A phenylalanine on one strand of the target, a DUF3006 domain-containing protein from Bacillaceae, is ringed by aromatic side chains from an antibody Fv. Two target lysines nearby pair with the antibody's glutamates.

Target: MNKYTVDRFEGNLVILLKKGDESIQKELSKEYFPDELQEGDIVRKYTKNGNFRYEVLAEETKNRKTTADNLLEKIKRKNNTEEGD

Starting design: VH: EVQLVESGPALVKPTQTLTLTCSFSGFSLSTSGIGVSWIRQPPGKALEWLALIFSYEGKDYITYSSSLKTRLTISKDTSKSQVVLTMTNMDPVDTATYYCARAVHHEFSEQFTFDLWGRGTLVTVSS VL: QPVLTQPPSASGTPGQRVTISCSGSSSNIRGLGVSWYQQVPGTAPKLLIYGSNRRASGVPDRFSGSKSATSASLAISGLQSEDEADYYCAANVNVDSYDLVFGGGTKLTVL

Predicted structure:
């Protein structure tokens, strides 16, 4: 429910897209996040003592990256086969 | 139709506890992202945020100014549409106009803003 | 203690554009969380700008906000005599705690 993908960085802003509804976008200071945050990371919003916080979901981030890499390799193989014809 | 009104004593002696009530109408504190905040302003000086109580996704949250946290308590009574602030150990430097305001959370930026204010109530702390 | 610094005063003549700055540490200005309030003497403050550049309902287009890495600005174009007021910026000090801090205020005089 409260999960977002890091879409891009714009200067000191992190642009998030809500998982399941990318029409919902957030623009937040990098200070909400750890320094090693990267595009494609999956983050979860939660509330602690009246403060909104974000954490990187490392396992879910890794799974999304693996899926994307597999799709990219499939597309590359298809394109190479068609060009060899 | 949306209103907030501050009430409480105009004069408080040093060391006493101040109790202020914000009576509001036209909105609900059970609405997610809606709250009430207290802000004060010493005569001729800047605004100073004190405390915030708000609802978010079915739970209530409270935050206090870190410099005044040990002196402040904020609470709500939803049945009376009221928010109460207490401030202990009053001192003449606490003389100020005290405002309550509706606080609105903005999901886009996680910011709270105060979009509607009461008229304020002057509290003088003097012997 | 967290500080948002504003010039104590600003002035302009009717029809001119005036800019009021708000400076802080990079951490509390870099986000979209800067807001601006107008306070006409003897009255409660009124929200003008939130999210650094978004106008509150009913605020005329001649008020605008912008932000850079360490500062925010309120601009008033087409200055009018009723714009004579005190102006305050506000922002969170730290994303881990919700200390909302106001700037010291800027008294705007319309000459």
């Amino acid at each position: 429910m409260n999960k977002y993908t890091v879409d891009r960085f714009e200067g000191n802003l992190v642009i998030l897209l809500k998982k399941g509804d990318e029409s919902i976008q957030k623009e937040l200071s990098k200070e909400y996040f750890p320094d090693e945050l990267q595009e494609g990371d999956i983050v979860r919003k939660y509330t602690k003592n009246g403060n909104f916080r974000y954490e990187v979901l490392a396992e879910e981030t890794k799974n999304r990256k693996t899926t994307a890499d597999n799709l990219l390799e499939k597309i590359k193989r298809k394109n190479n086969t068609e060009e060899g014809d | 139709e949306v209103q907030l009104v501050e009430s409480g004593p105009a004069l408080v002696k040093p060391t006493q506890t101040l109790t202020l009530t914000c009576s509001f109408s036209g909105f609900s504190l059970s609405t997610s992202g809606i709250g009430v905040s207290w802000i004060r302003q010493p005569p001729g000086k800047a605004l100073e945020w004190l405390a915030l109580i708000f609802s978010y996704e079915g739970k209530d949250y409270i935050t206090y100014s870190s410099s005044l946290k040990t002196r402040l308590t904020i609470s709500k009574d939803t049945s009376k549409s009221q928010v109460v602030l207490t401030m202990t150990n009053m001192d003449p430097v606490d003389t100020a106009t005290y405002y309550c305001a509706r606080a609105v959370h903005h999901e886009f930026s996680e910011q709270f803003t105060f979009d509607l204010w009461g008229r304020g109530t002057l509290v003088t702390v003097s012997s | 203690q967290p500080v948002l610094t504003q010039p104590p005063s600003a002035s302009g003549t009717p029809g001119q554009r005036v800019t009021i700055s708000c400076s802080g540490s990079s951490s509390n200005i870099r986000g979209l969380g800067v807001s601006w309030y107008q306070q006409v003497p003897g009255t409660a403050p009124k929200l003008l700008i939130y999210g650094s550049n978004r106008r509150a309902s009913g605020v005329p287009d001649r008020f605008s906000g912008s932000k850079s890495a360490t500062s925010a600005s309120l601009a008033i174009s087409g200055l009018q005599s009723e714009d004579e007021a005190d102006y305050y910026c506000a922002a969170n000090v730290n994303v881990d705690s919700y200390d909302l801090v106001f700037g010291g205020g800027t008294k705007l005089t319309v000459l």

All structures here, and all verdicts on whether binding rises, falls or holds, are computed rather than measured. HC and LC mark the antibody's heavy and light chains, numbered sequentially, and residues without a chain label belong to the target. Each round mutates the working design, the best so far.

## Round 1

Problem: LC G31 grazes L13 and S29, while LC N92 has no stable contact. Is LC G31A + LC N92R something we'd regret ordering?

Solution: Not really; predicted binding is about unchanged, and we keep the starting design. Alanine still only grazes, and arginine hydrogen-bonds to Y32 and N51. HC T63 leaves G50, perhaps offsetting that gain.

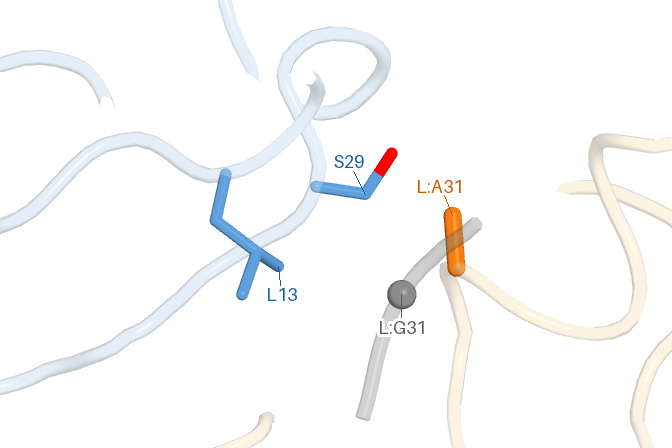
LC G31A near L13 and S29, with the old side chain gray, the new orange and target residues blue. Each close-up shows one of several predicted models, with close polar atoms joined by dashes; a bond that most other predictions lack is treated as absent in the text.

## Round 2

Problem: HC S109 brushes E27, L28 and Y32, and LC G31 brushes L13 and S29. Would one anticipate weaker predicted binding from HC S109N + LC G31A?

Solution: No; far better binding is predicted, and both mutations join the working design. Alanine packs against S29 and HC E110 against Y54, although HC F112 leaves F52. Asparagine's contacts stay light. The loops may fit better, but neither mutation can be credited alone.

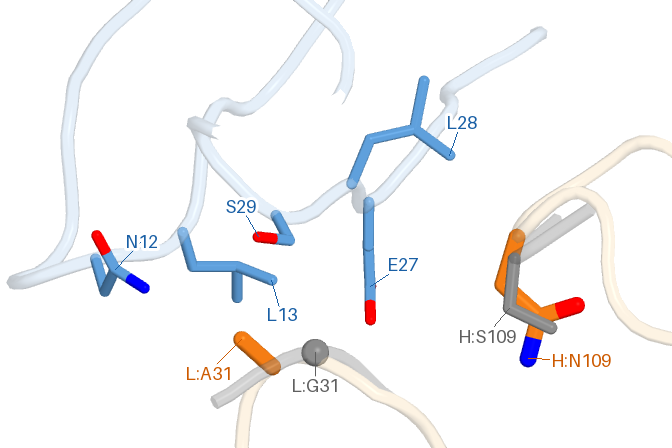
HC S109N + LC G31A with N12, L13, E27, L28 and S29.

## Round 3

Problem: HC E107 forms salt bridges with K26 and K45, and the LC Y98 backbone hydrogen-bonds to N51. Could you tell me whether HC E107D + LC Y98P is likely to hurt?

Solution: Yes, the prediction is worse. Aspartate keeps both bridges, but proline only skims N51. Its rigid backbone, which lacks an amide hydrogen, or aspartate's shorter reach may be responsible.

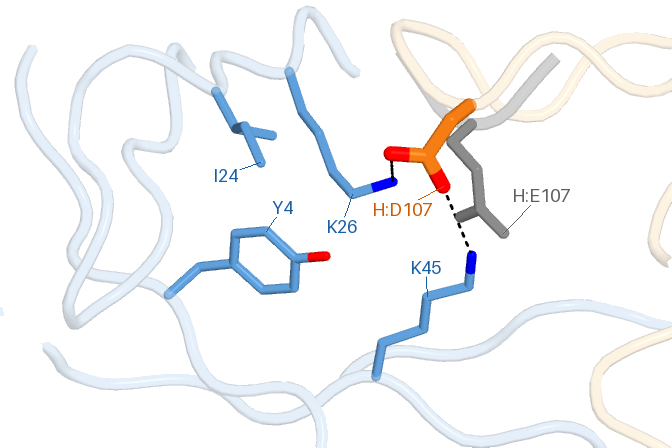
HC E107D beside K26 and K45.

## Round 4

Problem: HC F108 pairs backbone to backbone with E27, and LC V95 rests against E31 and Y32. Can we order HC F108Y + LC V95Y without worrying?

Solution: No, predicted binding drops sharply. Both tyrosines keep those contacts, while LC Y98 gains packing on N51 and HC Y61 leaves G50. These small shifts don't explain the loss.

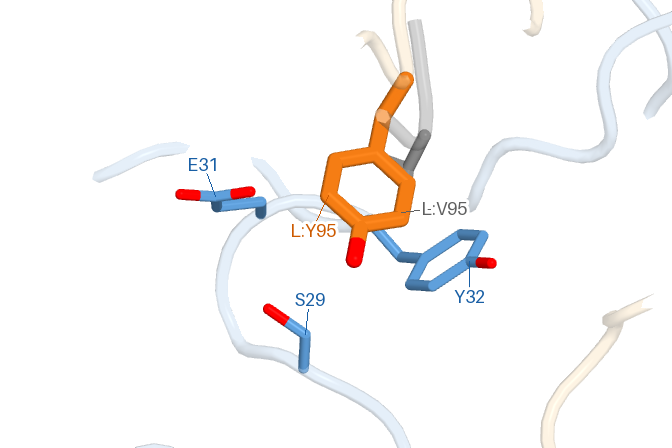
LC V95Y beside S29, E31 and Y32.

## Round 5

Problem: LC N28 has no lasting contact, and LC Y98 bonds to N51 through its backbone. How does modelled binding shift, if at all, with LC N28S + LC Y98V?

Solution: The prediction shifts far downward. No reliable pose emerges, so the new contacts are unknown. Either mutation might disturb its loop's shape.

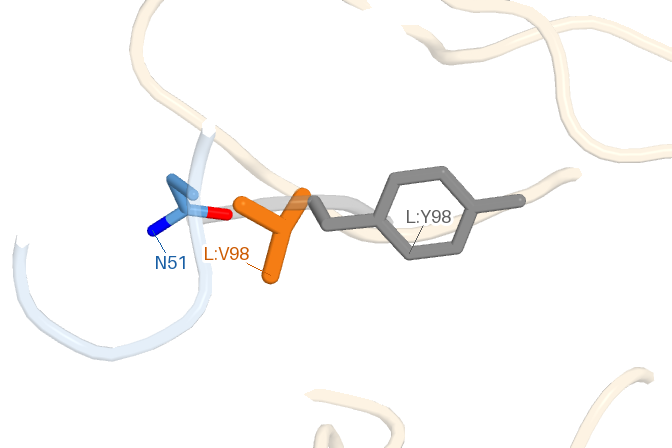
LC Y98V near N51, laid onto the working design's pose.

## Round 6

Problem: HC E107 bridges K26 and K45, and HC N109 lightly touches E27, L28 and Y32. Would we regret ordering HC E107D + HC N109D?

Solution: Probably; modelled binding gets worse. HC D107 loses the K26 salt bridge, and HC D109 withdraws from E27. Since aspartate kept both bridges in round 3, shortening is an incomplete explanation; repulsion between HC D109 and E27 may contribute.

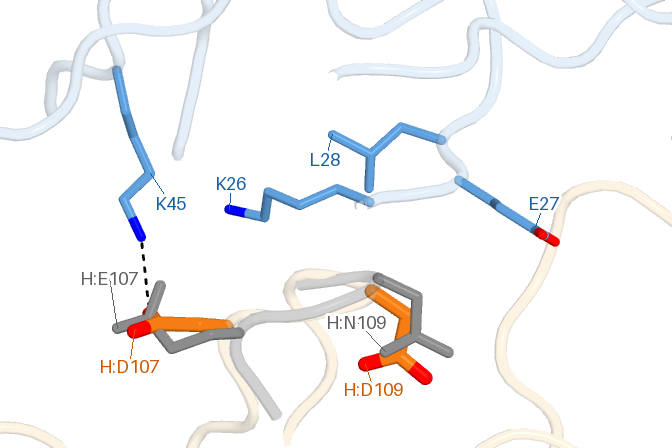
HC E107D + HC N109D with K26, E27, L28 and K45.

## Round 7

Problem: HC N109 skims E27, L28 and Y32, while LC N53 makes no steady contact. Should we anticipate a drop in predicted binding from HC N109S + LC N53S?

Solution: Yes, predicted binding is much weaker. HC S109 brushes only L28, LC S53 stays unengaged, and HC F108 loses its backbone bond to E27. Asparagine may help shape CDR-H3, though the light-chain mutation could also matter.

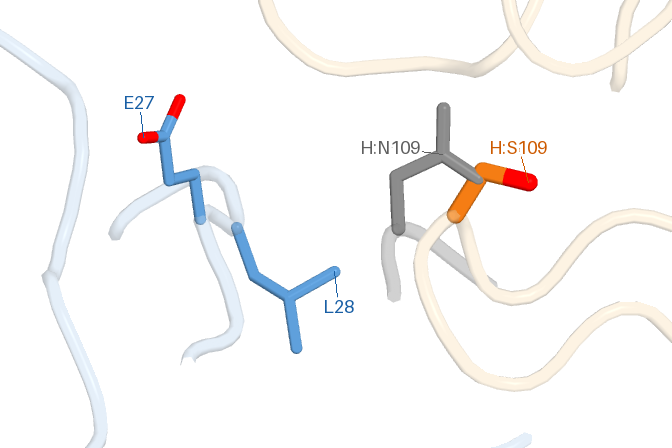
HC N109S near E27 and L28.

## Round 8

Problem: HC F54 packs against F52, and LC N28 has no regular target partner. Is HC F54L + LC N28L likely to hurt the interaction?

Solution: Yes, it is predicted to hurt badly. Neither leucine holds a target contact. A flat aromatic ring probably reaches F52 where a shorter, branched side chain cannot, although this pair doesn't isolate that effect.

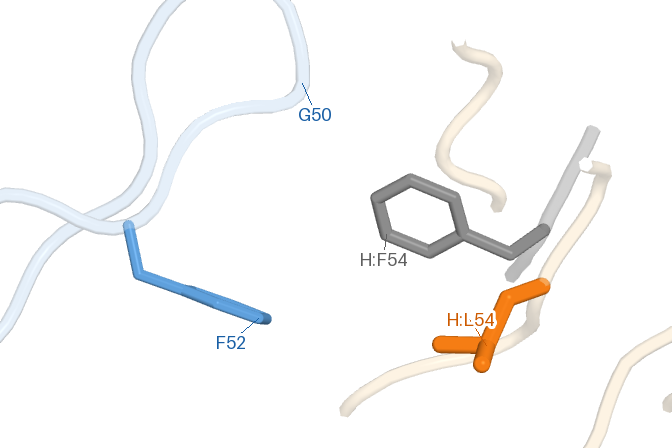
HC F54L beside G50 and F52.

## Round 9

Problem: HC N109 grazes E27, L28 and Y32, and LC R30 forms a salt bridge with E10. Can we order HC N109H + LC R30I without fear of losing predicted binding?

Solution: No, computed binding falls steeply. The antibody cannot be placed with confidence. Isoleucine cannot form a salt bridge and histidine is bulkier than asparagine, so either could be at fault.

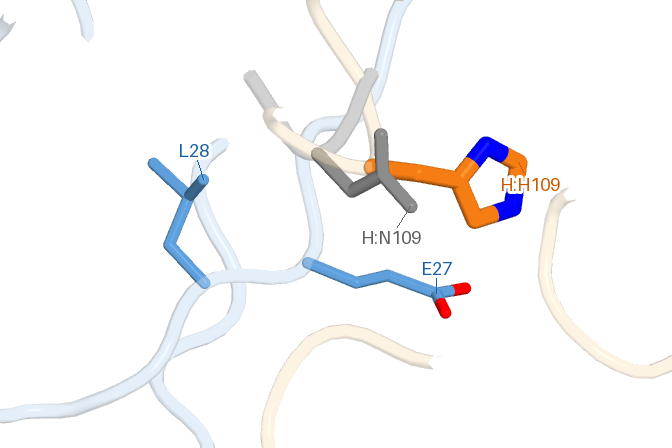
HC N109H near E27 and L28, laid onto the working design's pose.

## Round 10

Problem: HC Y56 hydrogen-bonds to K45 and packs against it and F52, while HC Y61 covers T47 and G50. Can you tell me how computed binding shifts with HC Y56F + HC Y61I?

Solution: It shifts downward in the model. Phenylalanine keeps the packing and adds T47, but has no hydroxyl for K45. Isoleucine reaches only G50. Both losses plausibly contribute.

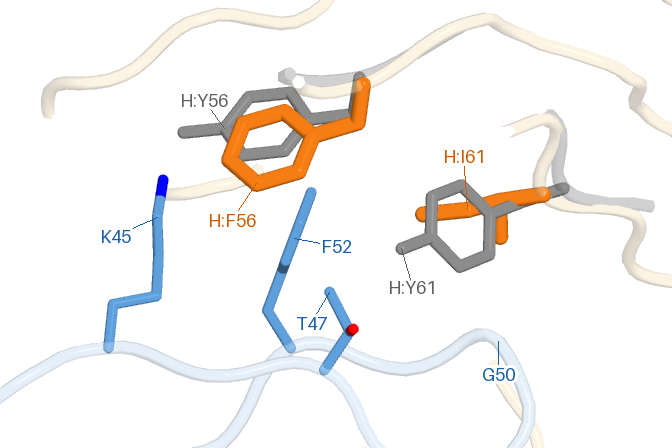
HC Y56F + HC Y61I with K45, T47, G50 and F52.

## Round 11

Problem: LC N92 lacks a stable contact, while LC D96 has a backbone bond to N51 and a salt bridge with R53. Is LC N92R + LC D96F an order we'd regret?

Solution: No, predicted binding improves, and both mutations enter the working design. Arginine hydrogen-bonds to Y32 and N51, while phenylalanine keeps the backbone bond and gives up the bridge. LC V95 replaces LC Y98 in bonding to N51, HC F54 regains G50, and HC F112 regains F52. Arginine's reach probably helps, but the same bonds brought no net gain in round 1, so context seems to matter.

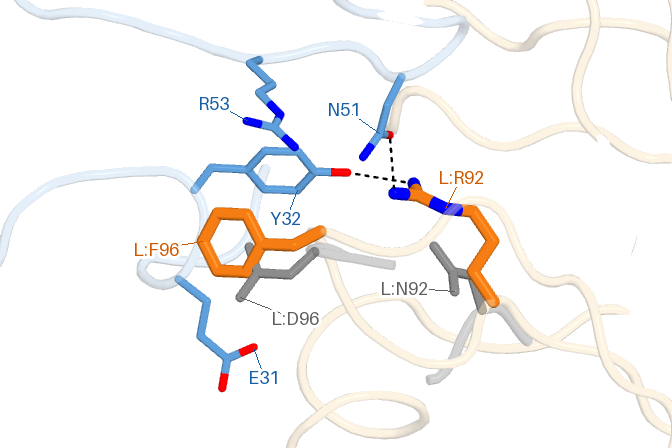
LC N92R + LC D96F with E31, Y32, N51 and R53.

## Round 12

Problem: HC F54 lies against G50 and F52, and LC S97 just reaches N51. Would one expect HC F54I + LC S97R to bind less well?

Solution: Yes, it is expected to bind far less well. Isoleucine loses both contacts, and the new arginine merely brushes N51. LC R92 and LC V95 lose their N51 bonds, and HC E110 its Y54 packing. The missing ring is again a suspect.

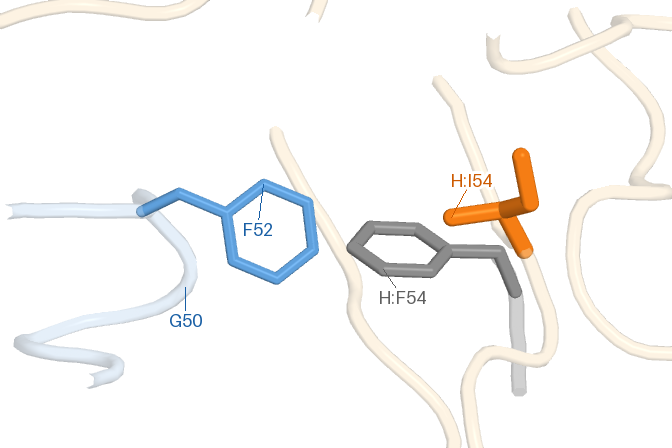
HC F54I beside G50 and F52.

## Round 13

Problem: HC F108 pairs with the E27 backbone, and LC A31 now grazes N12, S29 and E31. Could you say whether HC F108L + LC A31L is likely to hurt?

Solution: Yes, predicted binding suffers. HC L108 keeps the bond and packs against K26 and E27, while LC L31 meets N12. However, HC T63 leaves G50 and LC L32 leaves Y32, so local gains may cost fit elsewhere.

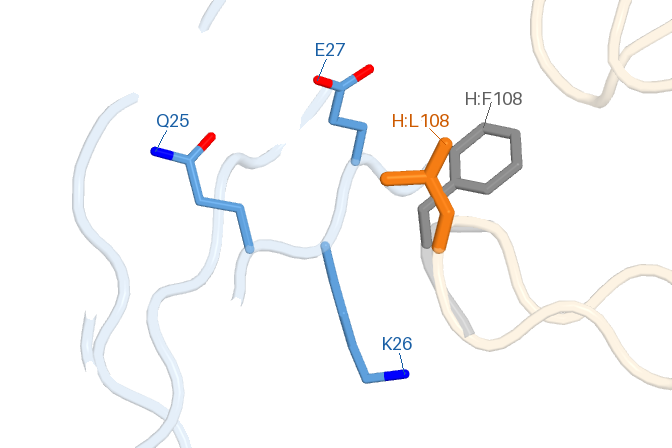
HC F108L beside Q25, K26 and E27.

## Round 14

Problem: HC F54 contacts G50 and F52, and HC Y61 contacts T47 and G50. Can we safely order HC F54L + HC Y61I?

Solution: No, binding is expected to drop. Leucine again disengages, isoleucine trades T47 for F52, and HC F112 leaves F52. LC Y98 gains contacts with G50 and F52, apparently too little to replace the two rings.

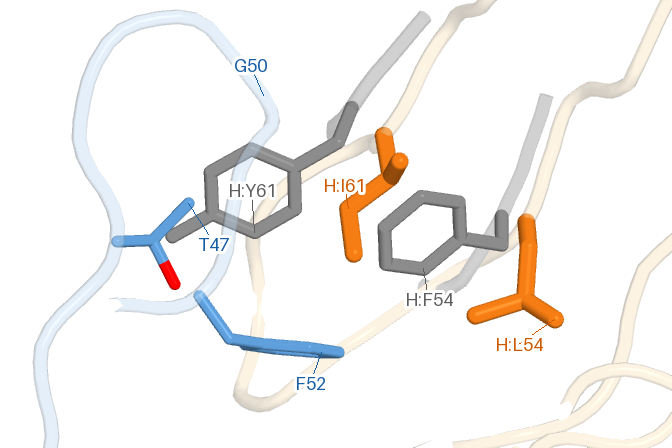
HC F54L + HC Y61I with T47, G50 and F52.

## Round 15

Problem: LC R92 hydrogen-bonds to Y32 and N51, while LC D99 has no persistent contact. Which way, if any, does modelled binding shift with LC R92S + LC D99N?

Solution: Downward, by prediction. Neither new residue engages the target, and LC L32 leaves Y32, while CDR-L3's backbone bonds rearrange. Serine is probably too short to stand in for arginine.

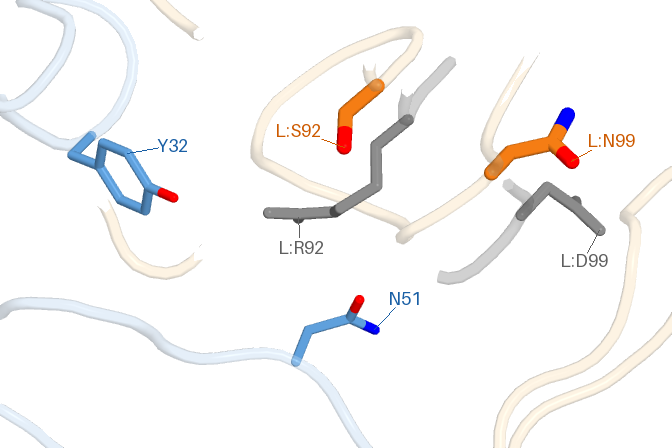
LC R92S + LC D99N with Y32 and N51.

## Round 16

Problem: HC Y61 spans T47 and G50, and LC S26 skims E31. Would we be sorry to order HC Y61V + LC S26R?

Solution: Probably; computed binding worsens. Valine retains only G50, which HC F54 and HC T63 both leave, and arginine forms no salt bridge with E31. As with isoleucine, the smaller side chain seems unable to cover tyrosine's span.

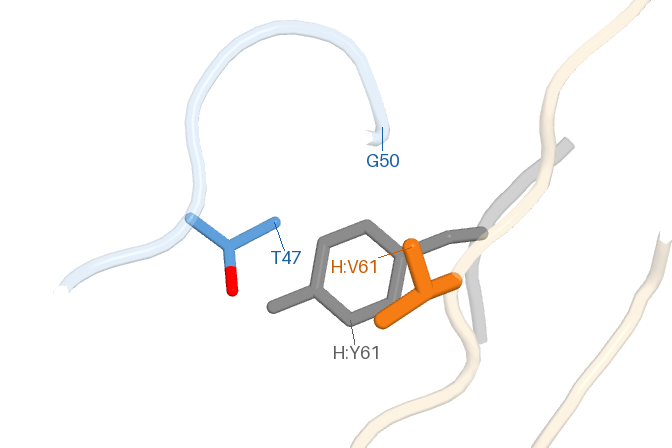
HC Y61V beside T47 and G50.

## Round 17

Problem: HC F54 packs against G50 and F52, and LC L32 against Y32. Would one anticipate weaker predicted binding from HC F54Y + LC L32G?

Solution: No, comparable binding is predicted, and the working design stays. Tyrosine trades the packing for a hydrogen bond to the G50 backbone. That bond may offset glycine's loss of Y32 and the N51 bonds lost by LC R92 and LC V95.

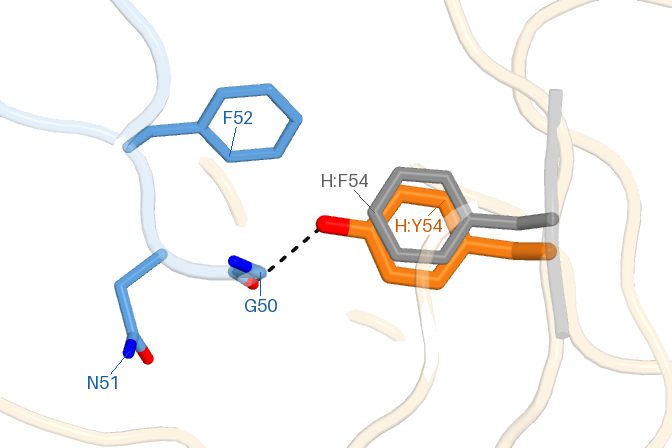
HC F54Y beside G50, N51 and F52.

## Round 18

Problem: HC E107 pairs with K26 and K45, and LC S27 brushes E31. Could you tell me whether HC E107S + LC S27R is likely to hurt?

Solution: Yes, the predicted loss is large. The antibody adopts a different pose, with serine meeting D7, E39, G40 and R64, and arginine holding no contact. Removing the charge facing the lysines may release an anchor.

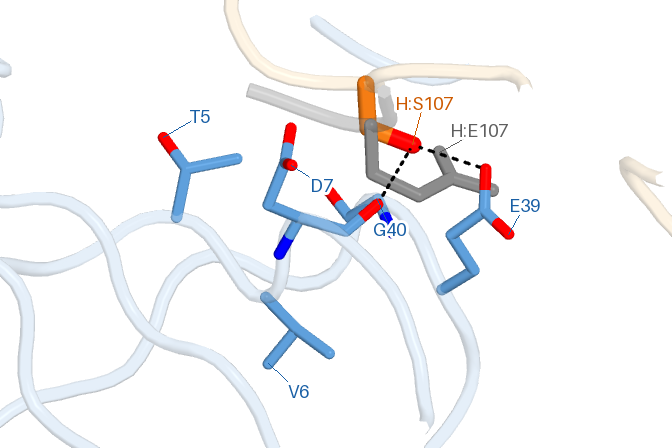
HC E107S near D7, E39 and G40, with the old binder laid onto the new pose.

## What the target wants

The best design comes from round 11 and carries HC S109N + LC G31A + LC N92R + LC D96F. It is predicted to bind far better than the start, with a confidently modelled interface.

Final design: VH: EVQLVESGPALVKPTQTLTLTCSFSGFSLSTSGIGVSWIRQPPGKALEWLALIFSYEGKDYITYSSSLKTRLTISKDTSKSQVVLTMTNMDPVDTATYYCARAVHHEFNEQFTFDLWGRGTLVTVSS VL: QPVLTQPPSASGTPGQRVTISCSGSSSNIRALGVSWYQQVPGTAPKLLIYGSNRRASGVPDRFSGSKSATSASLAISGLQSEDEADYYCAARVNVFSYDLVFGGGTKLTVL

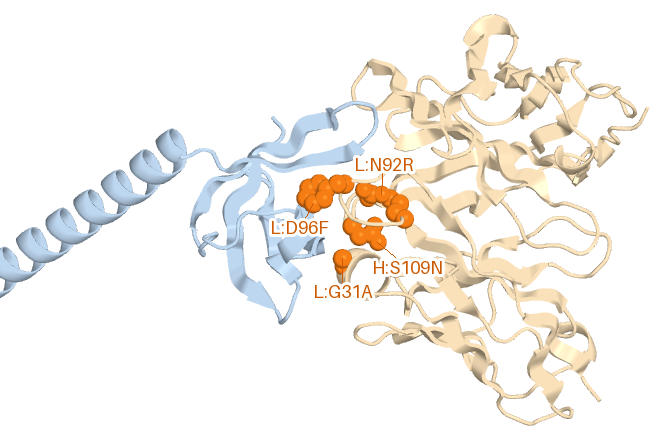
The final complex, with the target pale blue, the binder pale orange and side chains that differ from the start as orange spheres.

The predictions favor aromatic side chains around T47, G50 and F52: phenylalanine or possibly tyrosine at HC 54, and tyrosines at HC 56 and HC 61, alongside HC H105 and HC F112. They favor glutamates at HC 107 and HC 110 facing K26 and K45, though the latter is never varied, and backbone pairing between HC F108 and E27. Around this core, the preferred combination has asparagine at HC 109, alanine at LC 31, valine at LC 95, and arginine at LC 92 reaching Y32 and N51, accompanied by phenylalanine at LC 96.

They disfavor aliphatic replacements at HC 54 and HC 61, shortening or neutralizing HC E107, and proline or valine at LC 98. Because every round changes two residues, each single-position preference remains an inference.